User: How does this starting design, an 87-residue minibinder, sit on its target, a protein kinase from Fusobacteriales?

Target: MKEDIFLRYFYEDYERMFEIIKNHKNKRIIFKSEIEGNKYYIKKYVLKGRKVLSVKVGLKRDKASHYKFISNKLKKLRVNHVEPYYIKTITKSLLNIESILVTREEGTKTVEDFIMDFKEHQKIFKVFFDTFIFLCKNGIYCTDYNLSGMLVNEKNELLLIDFDSYKTKFYLSKKFKKRVIDGLINGYKAENYYSCKEFQEYCEKELKRVLEKLKWNF

Starting design: QSLLERLEQFQFDEGGSSGELLAQFVRFAQGAKQVVDQIDADIDAPAALDQIRRYIALSNRVRAKARSFGFSDDEMLEALLDAEHRQ

Predicted complex (target, then binder):
């Protein structure tokens, strides 16, 4: 059973047992694993203290459940993304919960990796901005929409990943709209942005088109 | 009487429509968010632990009742979030 394989990430001494890709203060830990020839990422979230109460009473989702919630919305909209392979949340103690999100490795490159080859890959960047517009028009907003949040697989298919900053809203304040747009602007200004003038000009034009299509004014 | 004690008296008025029942849940949940601020800052104290256990039990009871009306956990959460944005 696939759940038995991944439950180990809650209980075992993972510093000695598992390959850690990233560890943010033991609150968010990313592992990589290969099981029967398939490669997986395991993202473990540790939540402690008063913040646990909001999750336990249904006022917030834990991060793994949030990923699934966003994934279900994207699936209904037929938006390509990396679906959750396995999720689980457990109670460690009264004020300590842990969640895991498991995804299959669907690619090794992101849209960000193509900035220096922008002229040959302009369609990838058009999809990046078109997807942002489409999500916003369908009530799905990301306050950190960036080039590393979209995979490009070996077949040049684009898949959204990393929904931690995704939100669904029925009503949008002007302040929230600004946060979403500022997130997009910060998101396309990756390190190589400043080394590619054609990409800079493209992004400025695309930002105008995004605002025009959404009818958002600041 | 504390906010937690008042919320522990909460009961749905089951004579209403689905929309009215969901609105009642949202009003409860908004009050419940405020209880976290009233729990003693020393969470290791017996009184704080009692408040935490009662808070969780209360919320579980009310959410279970809301689920018996046919509301999913997602519907309940989205309704609460929508109400907060209108405020």
């Amino acid at each position: 059973m696939k759940e038995d394989i991944f439950l180990r990430y809650f209980y075992e001494d993972y510093e000695r047992m598992f390959e850690i890709i990233k560890n943010h203060k033991n609150k968010r830990i990313i592992f990589k694993s290969e099981i029967e020839g398939n490669k997986y990422y395991i993202k473990k979230y540790v939540l402690k203290g008063r913040k646990v109460l909001s999750v336990k009473v249904g006022l917030k989702r834990d991060k793994a459940s949030h990923y699934k919630f966003i994934s279900n919305k994207l699936k209904k909209l037929r938006v390509n993304h990396v679906e959750p392979y396995y999720i689980k949340t457990i109670t460690k103690s009264l004020l300590n919960i842990e969640s895991i999100l498991v995804t299959r490795e669907e690619g090794t490159k992101t849209v960000e990796d193509f900035i220096m080859d922008f002229k040959e890959h302009q369609k990838i960047f058009k999809v990046f901005f078109d997807t942002f517009i489409f999500l916003c028009k369908n009530g799905i907003y990301c306050t950190d929409y960036n080039l590393s949040g979209m995979l490009v697989n070996e077949k040049n298919e684009l898949l959204l990943i990393d929904f931690d900053s995704y939100k669904t809203k029925f009503y949008l304040s002007k302040k929230f709209k600004k946060r979403v747009i500022d997130g997009l602007i910060n998101g396309y200004k990756a390190e190589n942005y400043y080394s590619c003038k054609e990409f800079q000009e493209y992004c400025e034009k695309e930002l105008k088109r995004v605002l025009e299509k959404l009818k958002w004014n600041f | 009487q504390s906010l937690l004690e008042r919320l522990e008296q909460f009961q749905f008025d089951e004579g209403g429509s689905s929309g009215e029942l969901l609105a009642q849940f949202v009003r409860f949940a908004q009050g419940a968010k405020q209880v976290v601020d009233q729990i003693d800052a020393d969470i290791d104290a017996p009184a704080a632990l009692d408040q935490i256990r009662r808070y969780i039990a209360l919320s579980n009871r009310v959410r279970a009742k809301a689920r018996s009306f046919g509301f999913s956990d997602d519907e309940m959460l989205e309704a609460l979030l929508d109400a907060e944005h209108r405020q």

Advisor: Binder helices 2 and 3 cover a hydrophobic patch formed by target L53, V57, L94 and L95, while binder S59 and R63 hydrogen-bond to the target backbone. Along helix 4, L77 and L80 touch target L59, D74 and E78 form salt bridges with target R61, and D82 and H85 reach target F170 and K169, respectively.

All structures and outcomes here are computed, and none comes from a binding measurement. Each mutant is compared with its parent, the best design up to that point.

User: What does L80F do in helix 4?

Advisor: It gives a far better predicted binder and becomes the parent. Both side chains rest against target L59, but the larger aromatic ring probably covers that hydrophobic loop residue more fully. The gain comes even though binder K33 loses contact with target L59, and binder I56 with target L53.

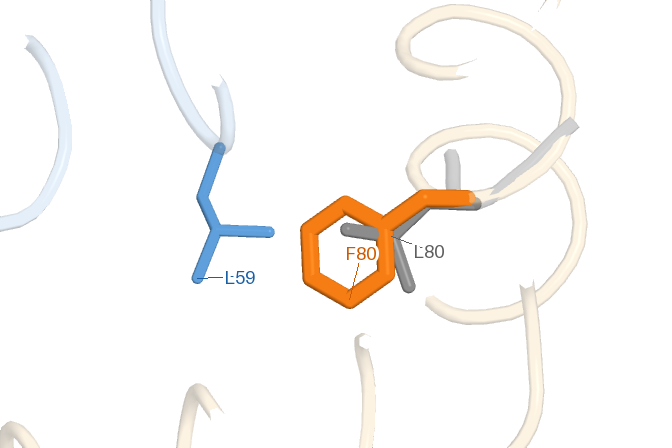
L80F beside target L59, with the old side chain gray, the new one orange and target residues blue. Throughout, dashed lines are the polar contacts of just the one model drawn; the text counts only contacts that most of the models share.

User: And R63K, in helix 3?

Advisor: The mutant ranks about the same, so R63 stays. Arginine hydrogen-bonds to the backbone of target K56 and V57, whereas lysine bonds only to V57. Binder S59 also loses its backbone bond, while binder A29 gains a contact with target L59 that may compensate.

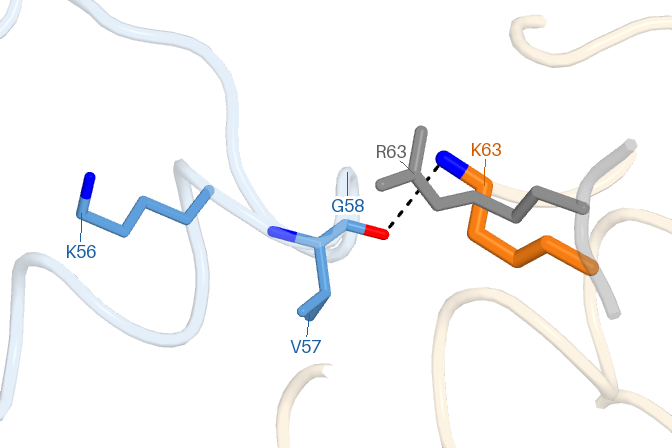
R63K with target K56, V57 and G58.

User: What happens with L77W in helix 4?

Advisor: It ranks far worse. The parent's leucine lies against target L59, K60 and R61, but the tryptophan mutant cannot be placed reliably on the target. The ring may be too bulky for this spot, though there are no dependable new contacts to confirm that.

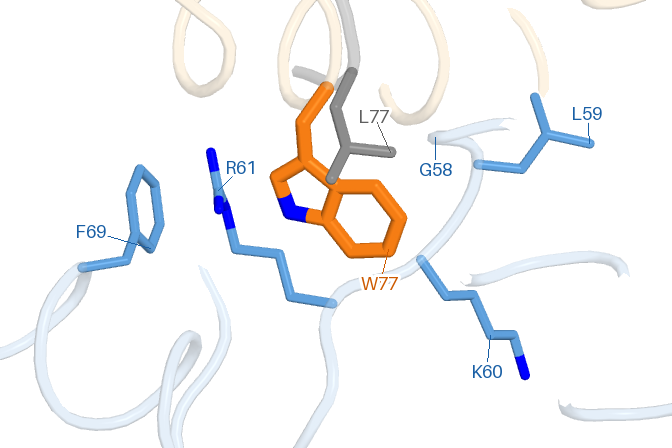
L77W with target G58, L59, K60, R61 and F69.

User: How about D82I, further along that helix?

Advisor: Predicted binding is much weaker. Aspartate touches target F170, while isoleucine finds no lasting partner. Binder D74, E78 and H85 also lose contacts with target F69, T168 and K169, respectively. A hydrophobic, beta-branched residue here may disturb how the whole helix sits.

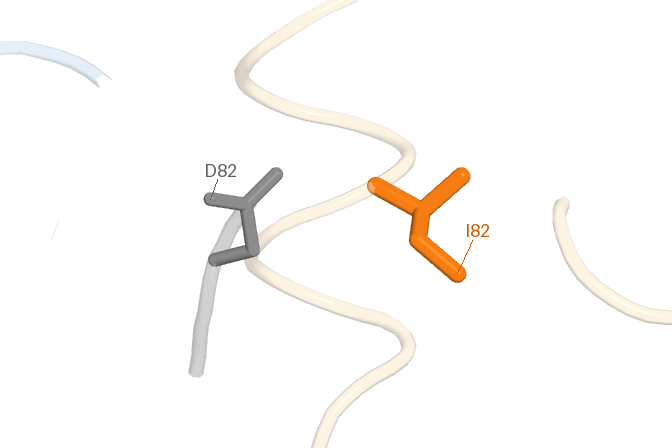
D82I, with the parent superimposed on the mutant's pose.

User: What about reversing a charge with R63E?

Advisor: This is a far poorer predicted binder. Arginine bonds to the backbone of target K56 and V57, and with glutamate no trustworthy pose emerges. A likely reason is that a carboxylate cannot donate hydrogen bonds and is repelled by backbone carbonyl oxygens.

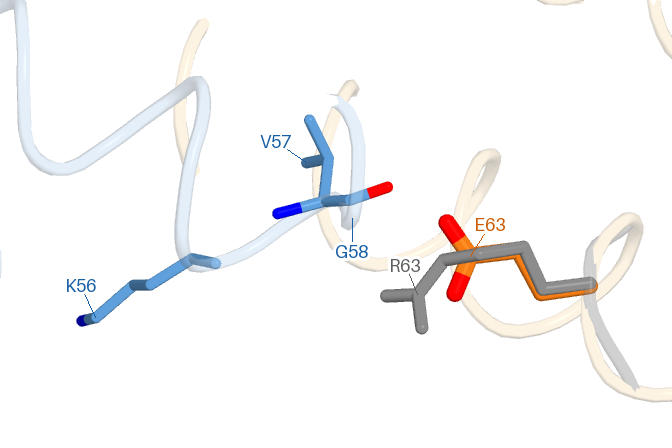
R63E superimposed on the parent's pose, with target K56, V57 and G58.

User: How does H85Q fare, near the end of helix 4?

Advisor: Predicted binding is essentially unchanged, and the parent stays. Histidine touches and hydrogen-bonds to target K169 and Y171, while glutamine merely leans on K169. Either those bonds add little, or a regained contact between binder I56 and target L53 offsets their loss.

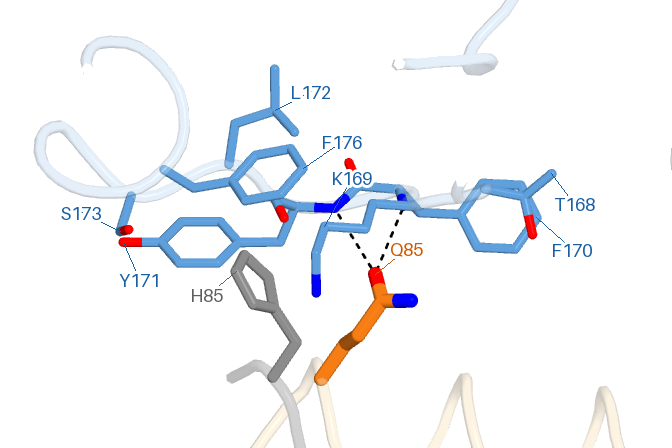
H85Q with target T168 through S173, and F176.

User: What does D40F do in helix 2?

Advisor: The modelled interface improves, and F40 joins F80 in the parent. Aspartate only grazes target R50, whereas phenylalanine lies against target R50, L53 and L95, apparently extending the cover over the hydrophobic patch. Binder A29 and I56 gain contacts too, while binder I43 leaves target L95 and binder S59 loses its backbone bond.

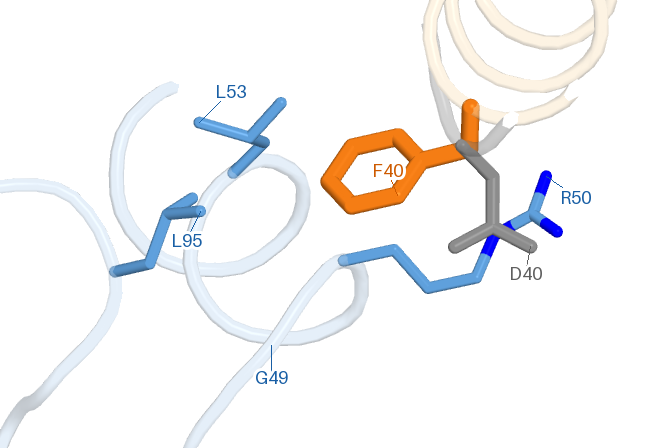
D40F with target G49, R50, L53 and L95.

User: And R63K on this parent?

Advisor: Here it ranks worse and is dropped. Both residues touch target V57 and bond to its backbone, but lysine lacks arginine's contact with target G58. That loss may matter, although binder F40 gains a contact with target G49. The same substitution can fare differently in different parents.

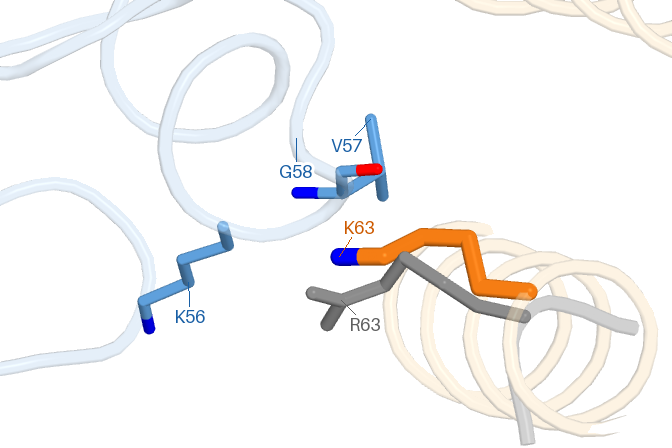
R63K in the F40 background, with target K56, V57 and G58.

User: What comes of D82E?

Advisor: The ranking hardly moves, so D82 remains. Glutamate keeps the contact with target F170 and adds hydrogen bonds to the backbone of F170 and Y171, without evident benefit. Set beside D82I, this suggests that the position suits a polar, acidic residue of either length.

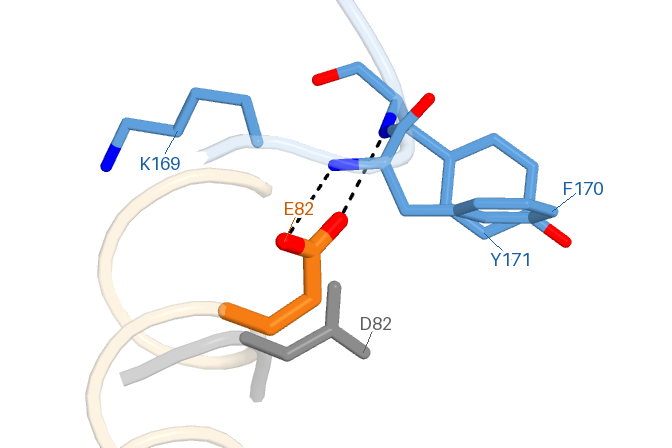
D82E with target K169, F170 and Y171.

User: And H85E?

Advisor: It is a comparable predicted binder and is not carried forward. Glutamate still touches target K169 and Y171, replacing histidine's hydrogen bonds with a salt bridge to K169 and a bond to target S173. Binder D82 also gains a bond to the target Y171 backbone. Competition from water may limit the value of these polar contacts.

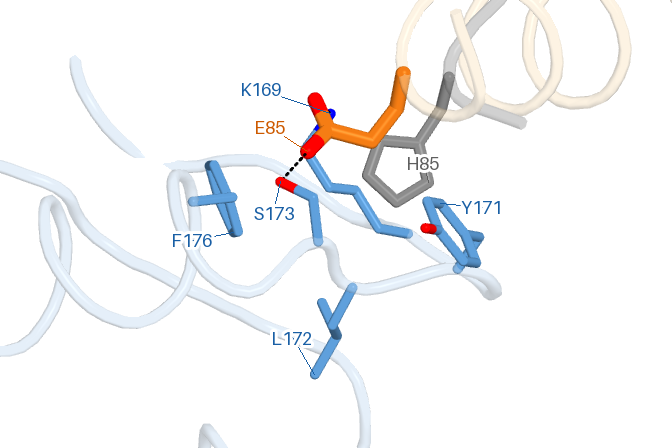
H85E with target K169, Y171, L172, S173 and F176.

User: What is the effect of Y55V in helix 3?

Advisor: Predicted binding is stronger, making this the new parent. Valine touches target L53 and V57, as tyrosine does. Around it, binder F40, I52 and I56 gain contacts with target G49, L95 and K56, respectively, while binder A29 leaves target L59 and binder R63 leaves target V57. The smaller side chain may let the helices settle more snugly on the patch.

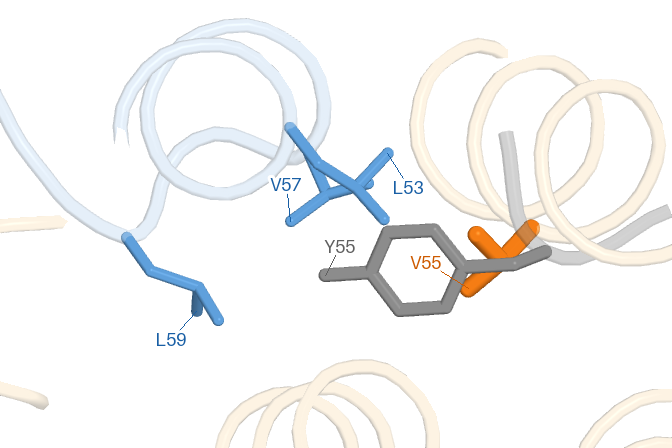
Y55V with target L53, V57 and L59.

User: How does R63Y compare?

Advisor: It ranks level with the parent, which keeps R63. Arginine now bonds to the backbone of target K56 and touches target G58. Tyrosine keeps the G58 contact and bonds to that residue's backbone instead, while binder H85 loses its bond to target Y171. In this parent, donating a hydrogen bond seems more important than carrying a positive charge.

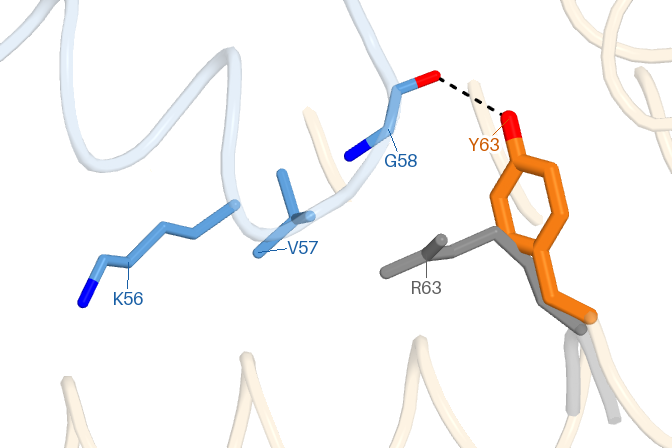
R63Y with target K56, V57 and G58.

User: What about D37L in helix 2?

Advisor: The modelled interface neither improves nor deteriorates appreciably, and D37 stays. A salt bridge with target R50 gives way to packing against the same residue. Arginine offers both a charged tip and a hydrocarbon stem, so the trade may be roughly even.

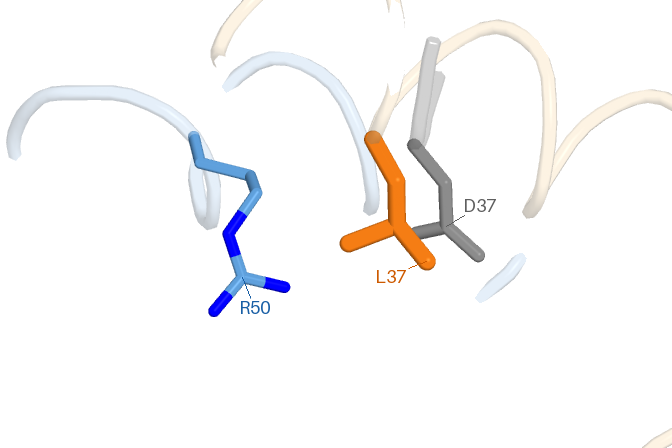
D37L beside target R50.

User: And D74K in helix 4?

Advisor: The mutant is a poorer predicted binder. Lysine still touches target F69, but it gives up the salt bridge with target R61 and brings a positive charge close to target K76, which probably repels it. Further along, binder E78 loses its bond to target T168, and binder H85 loses hold of target Y171.

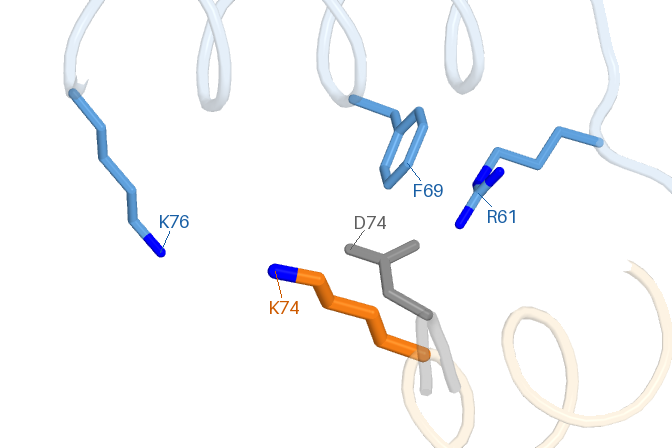
D74K with target R61, F69 and K76.

User: What does L77S do?

Advisor: The modelled interface deteriorates sharply. Serine hydrogen-bonds to target R61 but loses leucine's packing against target L59, K60 and R61. A new contact between binder L49 and target L94 does not rescue it. Together with L77W, this points to a need for a medium-sized hydrophobic side chain.

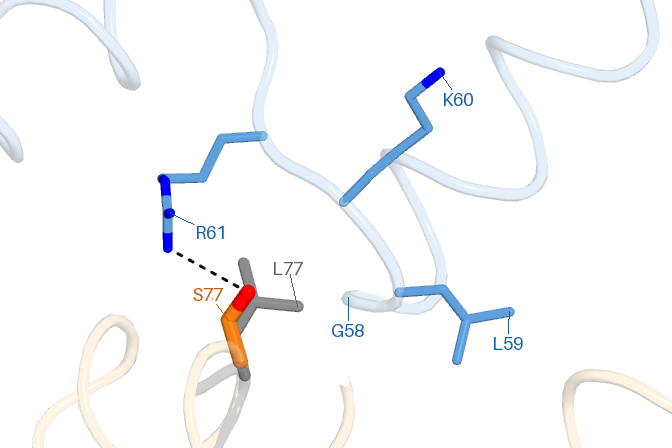
L77S with target G58, L59, K60 and R61.

User: How does S59A fare in helix 3?

Advisor: Predicted binding stays about the same, and the parent is retained. Alanine keeps the contact with target V57 but cannot make serine's hydrogen bond to its backbone, so that bond appears to contribute little.

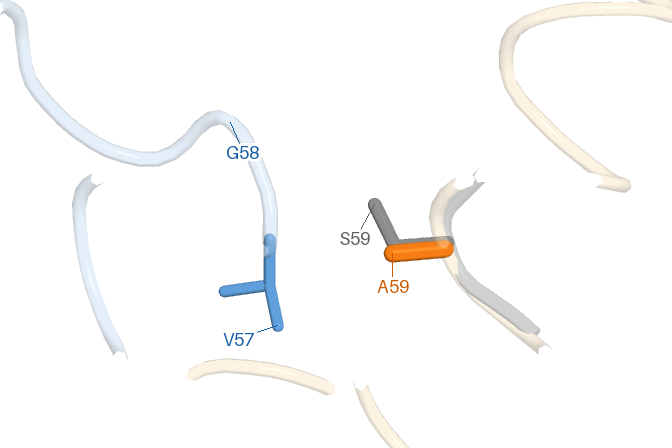
S59A with target V57 and G58.

User: Which design ranks best overall?

Advisor: The one carrying L80F, D40F and Y55V. It ranks far better than the starting design, and its interface is predicted with confidence.

Final design: QSLLERLEQFQFDEGGSSGELLAQFVRFAQGAKQVVDQIFADIDAPAALDQIRRVIALSNRVRAKARSFGFSDDEMLEAFLDAEHRQ

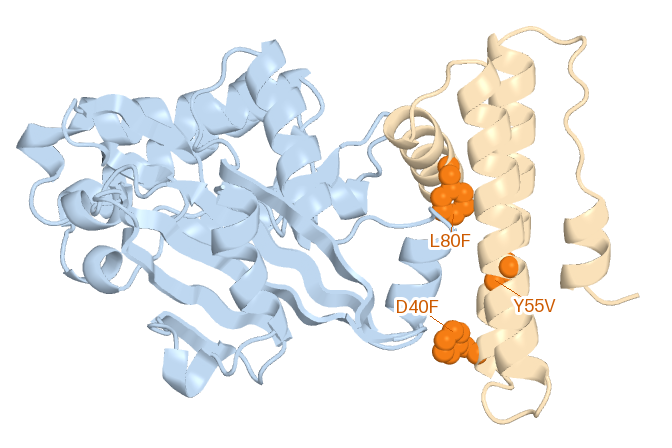
The final complex, with the target pale blue, the binder pale orange and the substituted side chains F40, V55 and F80 as orange spheres.

User: What does this target want from a binder?

Advisor: The predictions favor well-fitted hydrophobic side chains in two areas. Over the patch around target L53, V57 and L95, they prefer an aromatic residue at binder position 40 and a compact one at 55, alongside binder V36, I52 and I56, which are not varied here. At the target loop from L59 to R61, they favor leucine at binder 77 and phenylalanine at 80.

Around this core, they favor an acid at binder 74, which shares target R61 with binder E78, and aspartate or glutamate at 82. Binder 63 appears to need a hydrogen-bond donor for the target backbone: arginine serves throughout, tyrosine matches it in the one parent tested, and lysine depends on the background. Binder 37, 59 and 85 tolerate the substitutions tried, and added polar contacts do not by themselves strengthen predicted binding.

The choices to avoid in the binder are a much larger or a small polar residue at 77, a negative charge at 63, a positive charge at 74 and isoleucine at 82.